The target is a DUF2218 domain-containing protein from Actinomycetota, possibly a single domain of it: MTGSSFTTQALVATDRPSRYLVQLCKHFGHKIQTVWTEHEGELYFDFGTALLRTRPEGLHITCTTGDAETLDRLADVVERHLVRFGAKDELVVAWTSTGQAA

The starting binder is a nanobody of 118 residues: QVQLVESGGGLVQPGGSLRLSCVDSRSISSIIAGNWYRQAPGKERELVAALLSNGRTSYADSVKGRFTISRDNAKNTVYLQMRDLKPEDTAVYYCNLVLAGLYGENPWGQGTQVTVSS

Predicted starting complex, target first:
Amino acid sequence: MTGSSFTTQALVATDRPSRYLVQLCKHFGHKIQTVWTEHEGELYFDFGTALLRTRPEGLHITCTTGDAETLDRLADVVERHLVRFGAKDELVVAWTSTGQAA
Amino acid sequence: QVQLVESGGGLVQPGGSLRLSCVDSRSISSIIAGNWYRQAPGKERELVAALLSNGRTSYADSVKGRFTISRDNAKNTVYLQMRDLKPEDTAVYYCNLVLAGLYGENPWGQGTQVTVSS
Repeated sequence: MTGSSFTTQALVATDRPSRYLVQLCKHFGHKIQTVWTEHEGELYFDFGTALLRTRPEGLHITCTTGDAETLDRLADVVERHLVRFGAKDELVVAWTSTGQAA
Repeated sequence: QVQLVESGGGLVQPGGSLRLSCVDSRSISSIIAGNWYRQAPGKERELVAALLSNGRTSYADSVKGRFTISRDNAKNTVYLQMRDLKPEDTAVYYCNLVLAGLYGENPWGQGTQVTVSS
């Protein structure tokens, strides 16, 4: 292993971040190992990890994988489910790479 | 392959205590995180307690202040300490573990029965 990791993150604006966090964790918990509270969630895919955290402005998501292709795959999986769960709230997921801050 | 073994259940009077244990009998991988769930007859399985990878814990409202989840790294075991047990705590209790290097699997064990009755 090269020791490299690839990370992306998004802050999804919502006034119900805990609801969506719990819904994601319950959904994926049927298939993969998950651990979660009302405010933090950890999804352990065999190709990467998604971390969820509530914030006052919304749901913060961090995806980490061993390469860029699987990072795109993980981010897409999380986004598609979240957008579907939050269709009535018109949730928008915009991903940024780690280190994009000014 | 992960094989979870829950133990420590039994029959106890209201107000009593039990400590449940959870171990993967087939793996020596380190425990990163873990959960306890329970399922009463005719009801859905519900999350009771969580231990996150950063060490934070969380509990269902129905058990806060009475149950404690913990981990013993030397024994590679996760515990659920239950105190002040009530008849509504009667259920089969299941654990779920996140094990280093074995991500992506989520098998269930057979569980351990807890019965709270006079």

The site is mostly strand and loop, spanning target K31 to T37, E40, E42, Y44 to D46 and T49. The binder's CDR1 lies against target T34 and V35, CDR2 covers V35 to E42, and CDR3 meets Q33 and Y44. Numbering is sequential along each chain, not an antibody scheme. All structures and binding effects here are computed predictions, and none was measured.

The first mutant changes N to L at position 35 in CDR1, where the asparagine hydrogen-bonds to the backbone of target T34 and packs against V35. The replacement is predicted to weaken binding, and no reliable pose emerges. Leucine is similar in size but cannot make that hydrogen bond, which probably helps align the binder with the strand.

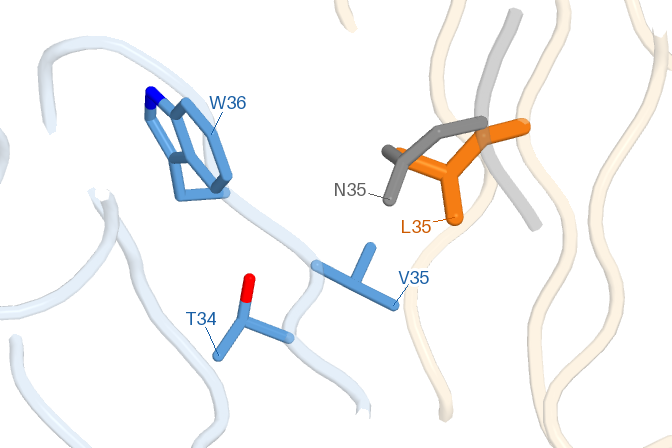
N to L at position 35 beside target T34, V35 and W36, with the old side chain gray, the new one orange and target residues blue. The close-ups each come from a single predicted structure, whose polar contacts are dashed; only those that persist from model to model count as bonds in the text.

Next come G to F at position 34 and V to E at position 98. The glycine only grazes target V35, while the valine, in CDR3, rests on target Y44. The modelled interface deteriorates sharply, leaving no dependable pose. A ring may not fit at 34, or a charge may be unwelcome beside Y44; this mutant cannot separate them.

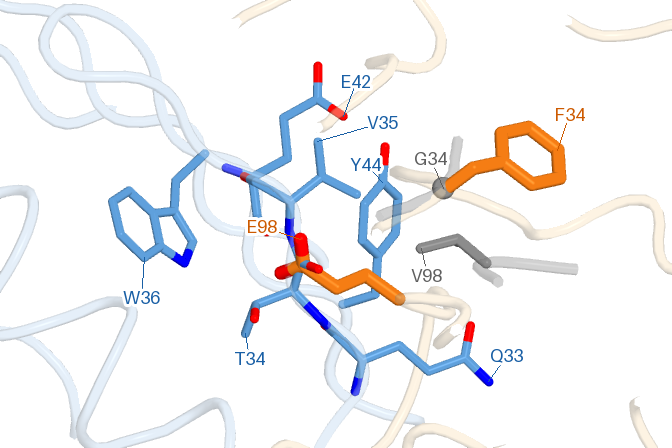
G to F at position 34 and V to E at position 98, overlaid on the earlier pose, near target V35 and Y44.

In CDR3, L to N at position 97 is paired with Y to F at position 103. The leucine brushes target Q33 and the tyrosine packs against target Y44. Predicted binding is essentially unchanged, and the working design stays. Binder F103 lies on target D46 instead, and binder V98 gains target V35 while binder E105 loses its backbone hydrogen bond to Q33. These changes may offset each other.

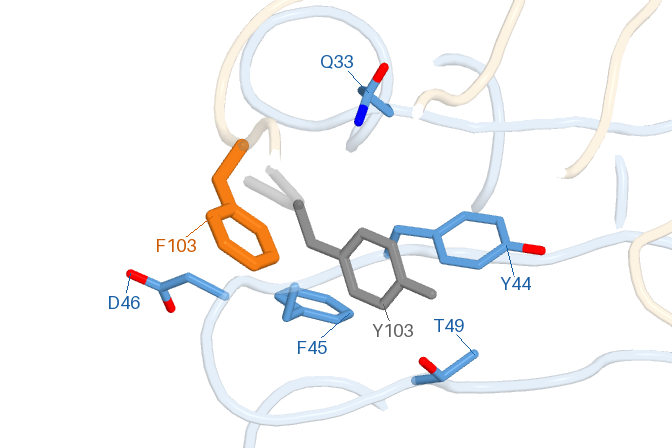
Y to F at position 103, with target Y44, F45 and D46.

Another mutant changes G to A at position 34, where contact with target V35 is marginal. The modelled interface improves, and this becomes the working design. Alanine touches V35 just as lightly, so contacts do not explain the gain. A methyl group might steady the binder's backbone or fill a small internal gap.

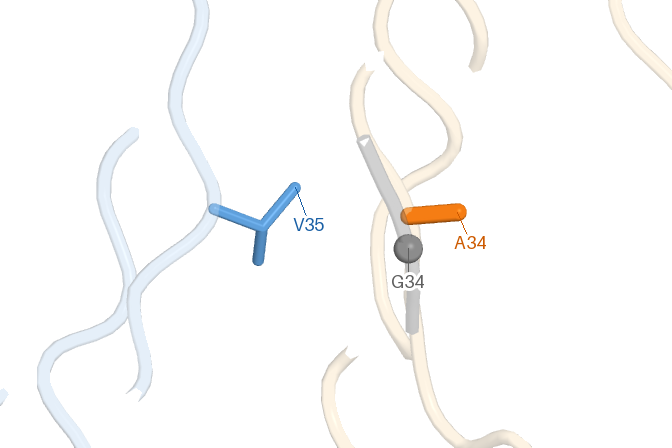
G to A at position 34, beside target V35.

G to Q at position 104 replaces a CDR3 glycine that, in this working design, only skims target K31, I32 and Q33. It is predicted to weaken binding. Glutamine adds no firm contact, while binder L47 takes over target T37 from binder L52, and binder E105 reaches target G29. The loop may need glycine's flexibility or small size.

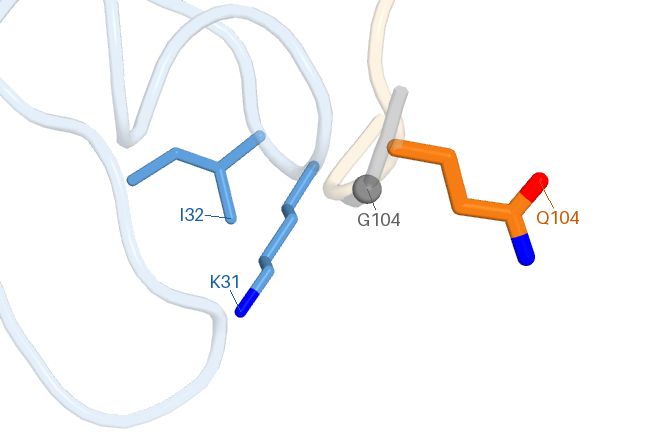
G to Q at position 104, near target K31 and I32.

R to H at position 56 comes with N to H at position 106. The arginine, in CDR2, forms a salt bridge with target E40, and the asparagine, in CDR3, leans on target Q33. The pair is predicted to strengthen binding and is carried forward. Binder H56 hydrogen-bonds to E40 and binder H106 to Q33, each retaining its packing, although binder L99 loses its backbone bond to Q33. Histidine's compact polar ring may suit these partners, but neither replacement can be credited alone.

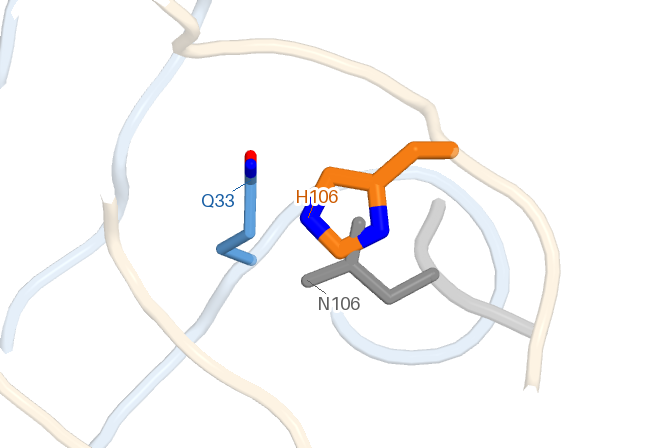
N to H at position 106, beside target Q33.

The next mutant combines Y to Q at position 103 and G to Q at position 104. The tyrosine now packs against target Y44 and T49, and the glycine's backbone hydrogen-bonds to target Q33 and the Y44 backbone. Here the modelled interface deteriorates greatly. Binder Q103 moves to target F45 and D46, the backbone bonds at 104 vanish, and CDR2 loses L52's contact with target W36 and N54's bond to target E40. Disturbing CDR3 seems to unsettle the wider interface.

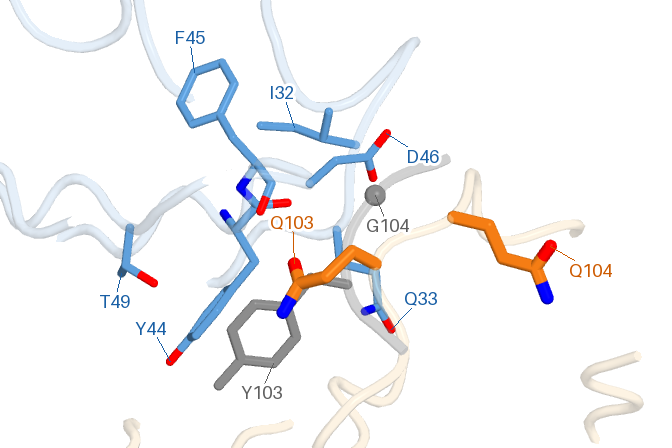
Y to Q at position 103 and G to Q at position 104, with target Q33, Y44, F45, D46 and T49.

Within CDR2, L to F at position 51 accompanies H to N at position 56. The leucine hardly meets target V35; the histidine both packs against and hydrogen-bonds to target E40. Together they are predicted to weaken binding. Asparagine keeps the bond but not the packing, and phenylalanine gains nothing on V35. Either the lost ring at 56 or the added bulk at 51 could be responsible.

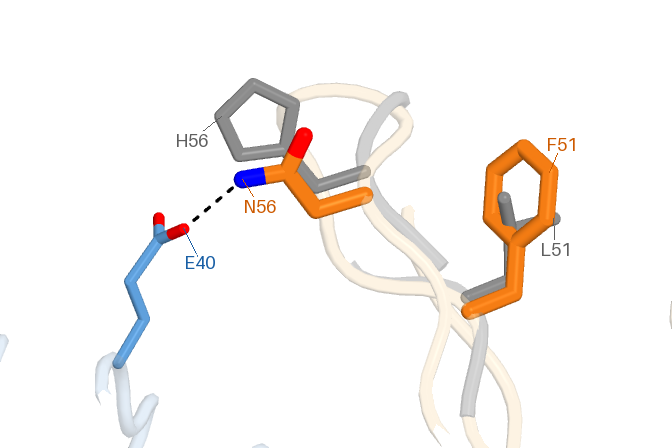
L to F at position 51 and H to N at position 56, with target E40.

L to I at position 51 is then tried with S to N at position 58, where the serine rests against target T37. Position 51 still has only its faint contact with target V35. The modelled interface improves, and both replacements enter the working design. Binder N58 keeps T37 and adds a hydrogen bond to the backbone of target W36, while binder I32 gains target Y44. The longer amide reaching the strand is a plausible cause, though I51, still scarcely touching V35, may help indirectly.

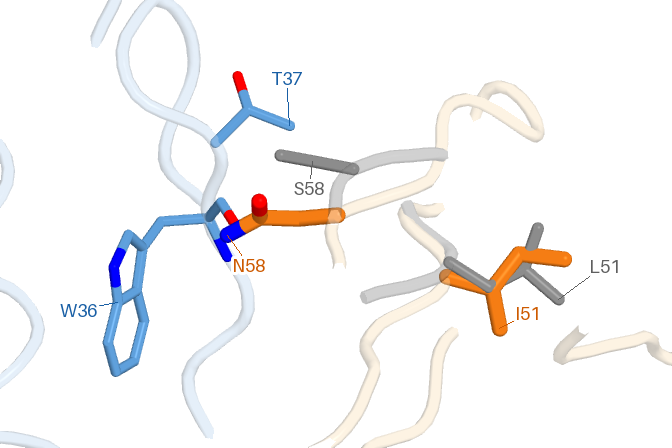
L to I at position 51 and S to N at position 58, with target W36 and T37.

I to G at position 32 and G to D at position 104 alter the binder isoleucine on target Y44 and the glycine bonded to target Q33 and Y44. This mutant is predicted to weaken binding substantially. Binder G32 has no stable contact, and D104 loses the backbone bonds and sits against the similarly charged target D46. Binder Y103 trades target T49 for D46. Lost packing and repulsion probably outweigh a new bond from binder N96 to Q33.

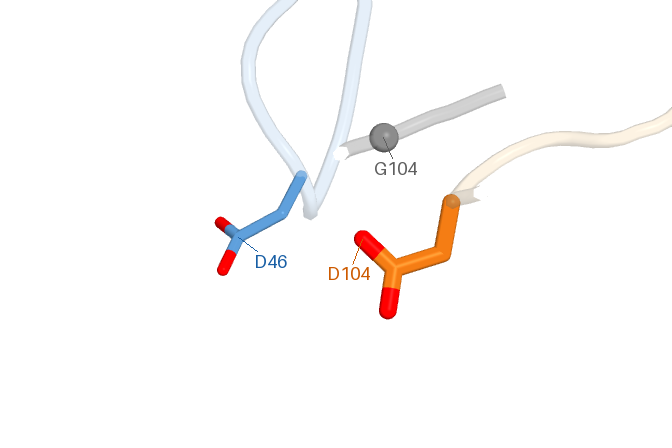
G to D at position 104 near target D46, with the old binder overlaid on the new pose.

V to F at position 98 changes a residue packed against target Q33 and Y44. The modelled interface deteriorates severely, and the binder cannot be placed with confidence. Since phenylalanine is also hydrophobic, its size or shape is the likely problem.

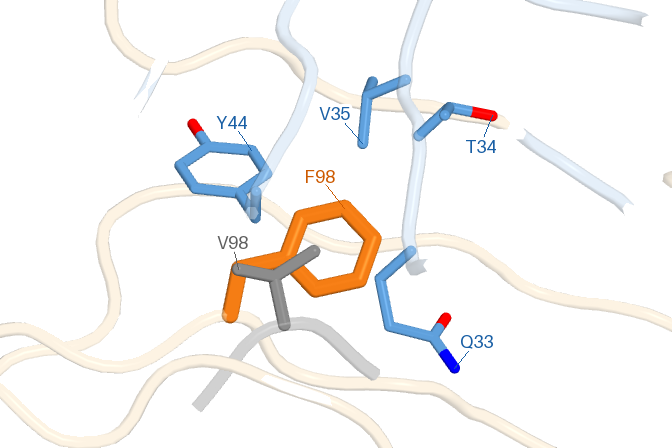
V to F at position 98, among target Q33, V35 and Y44.

N to L at position 58 is joined by Y to F at position 103. The asparagine bonds to the target W36 backbone and touches T37; the tyrosine lies on target Y44 and T49. The combination is predicted to weaken binding greatly. The pose shifts, putting binder L58 on target W36, T37 and E40, and binder F103 on target D46, G48 and T49. Backbone bonds to target W36 and T34 disappear. F103 was tolerated in an earlier pairing, so suspicion falls on L58, though the background differs.

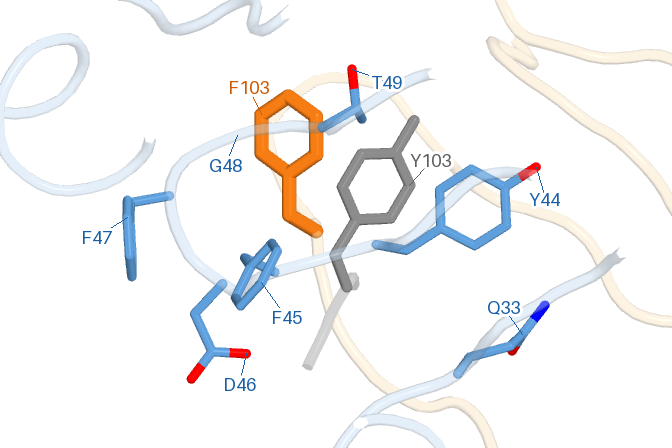
Y to F at position 103, with target Y44, D46, G48 and T49.

In CDR2, L to E at position 52 comes with S to K at position 53. The leucine spans target V35, W36, T37, E40 and E42, and the serine hydrogen-bonds to E42 through backbone and side chain. The modelled interface deteriorates badly, with no trustworthy pose. Glutamate would put negative charge beside the target's glutamates, and lysine, despite its complementary charge, may not reproduce serine's short-range bonding.

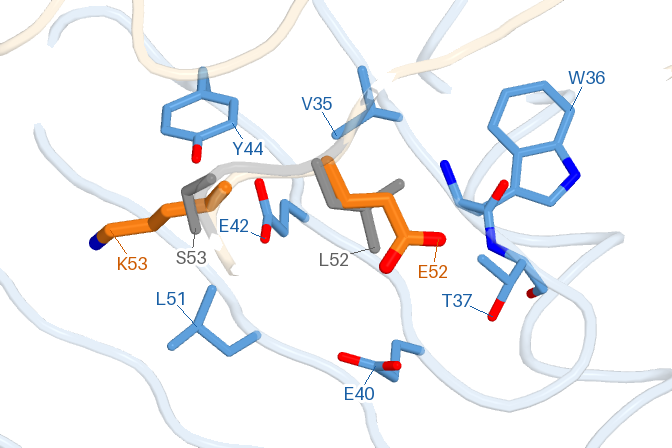
L to E at position 52 and S to K at position 53, overlaid on the earlier pose, with target V35, W36, T37, E40 and E42.

Y to T at position 103 replaces the ring lying on target Y44 and T49. It is predicted to weaken binding markedly. Threonine packs only against target D46, and renewed contact between binder N35 and target V35 does not compensate. A hydroxyl without the ring's reach appears insufficient.

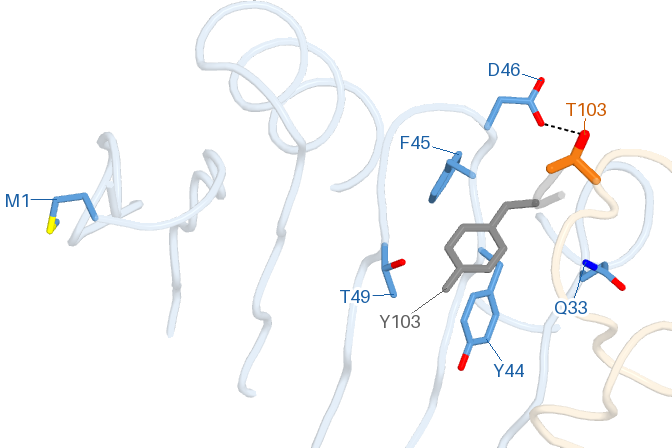
Y to T at position 103, with target Y44, D46 and T49.

Another CDR3 mutant has V to L at position 98 and E to P at position 105. The valine contacts target Q33 and Y44, and the glutamate packs against target K31. The modelled interface deteriorates steeply and no convincing pose remains. Leucine may crowd the space at 98, or proline may distort the backbone next to binder G104.

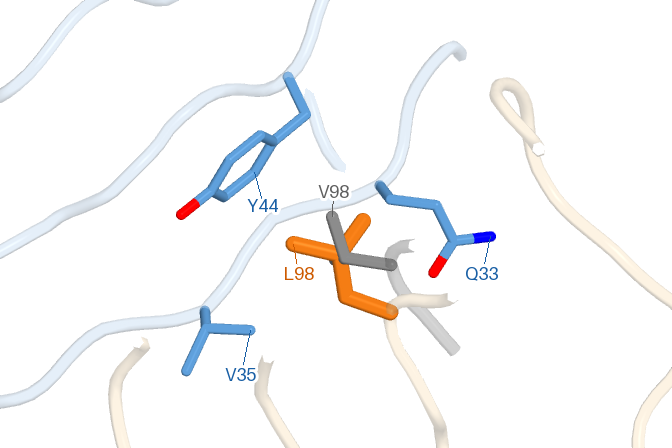
V to L at position 98, with target Q33, V35 and Y44.

I to R at position 32 is combined with G to D at position 104, again changing the packing on target Y44 and the glycine bonded to target Q33 and Y44. This is predicted to weaken binding. Binder R32 still packs on Y44, but D104 loses the backbone bonds and only grazes target D46, and binder Y103 leaves target T49. The penalty is smaller than with glycine at 32, perhaps because arginine preserves the packing.

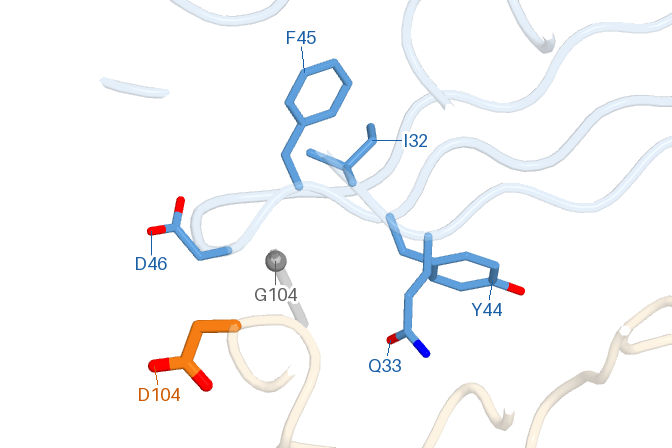
G to D at position 104, with target Q33, Y44 and D46.

The best design carries A34, I51, H56, N58 and H106. It has a confidently modelled interface and is predicted to bind far more strongly than the start: QVQLVESGGGLVQPGGSLRLSCVDSRSISSIIAANWYRQAPGKERELVAAILSNGHTNYADSVKGRFTISRDNAKNTVYLQMRDLKPEDTAVYYCNLVLAGLYGEHPWGQGTQVTVSS

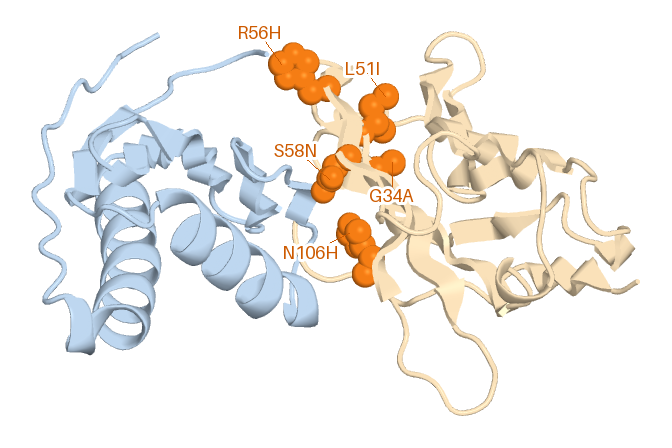
The final complex, with the target pale blue, the binder pale orange and side chains that differ from the start as orange spheres.

For this target, the predictions favor hydrogen bonds to exposed backbone: binder N35 to target T34, N58 to W36, and G104 to Y44. Around target Y44, they favor a compact valine at binder position 98, an aromatic ring at 103, preferably tyrosine, and a side chain able to pack at 32. In CDR2 they favor hydrophobic L52 across the target strands, with S53, N54 and H56 bonding to target E42 and E40; a salt bridge appears unnecessary. Binder H106 supplies a polar partner for target Q33, and alanine is preferred to glycine at 34. The support for I51, H56, N58 and H106 comes only from paired replacements.

The predictions argue against leucine at binder position 35, phenylalanine at 98, smaller polar residues at 103, and giving up glycine at 104, including for an acid near target D46. Less certainly, they disfavor charges at 52 and 53, a hydrophobe at 58, proline at 105, and bulky rings at 34 or 51.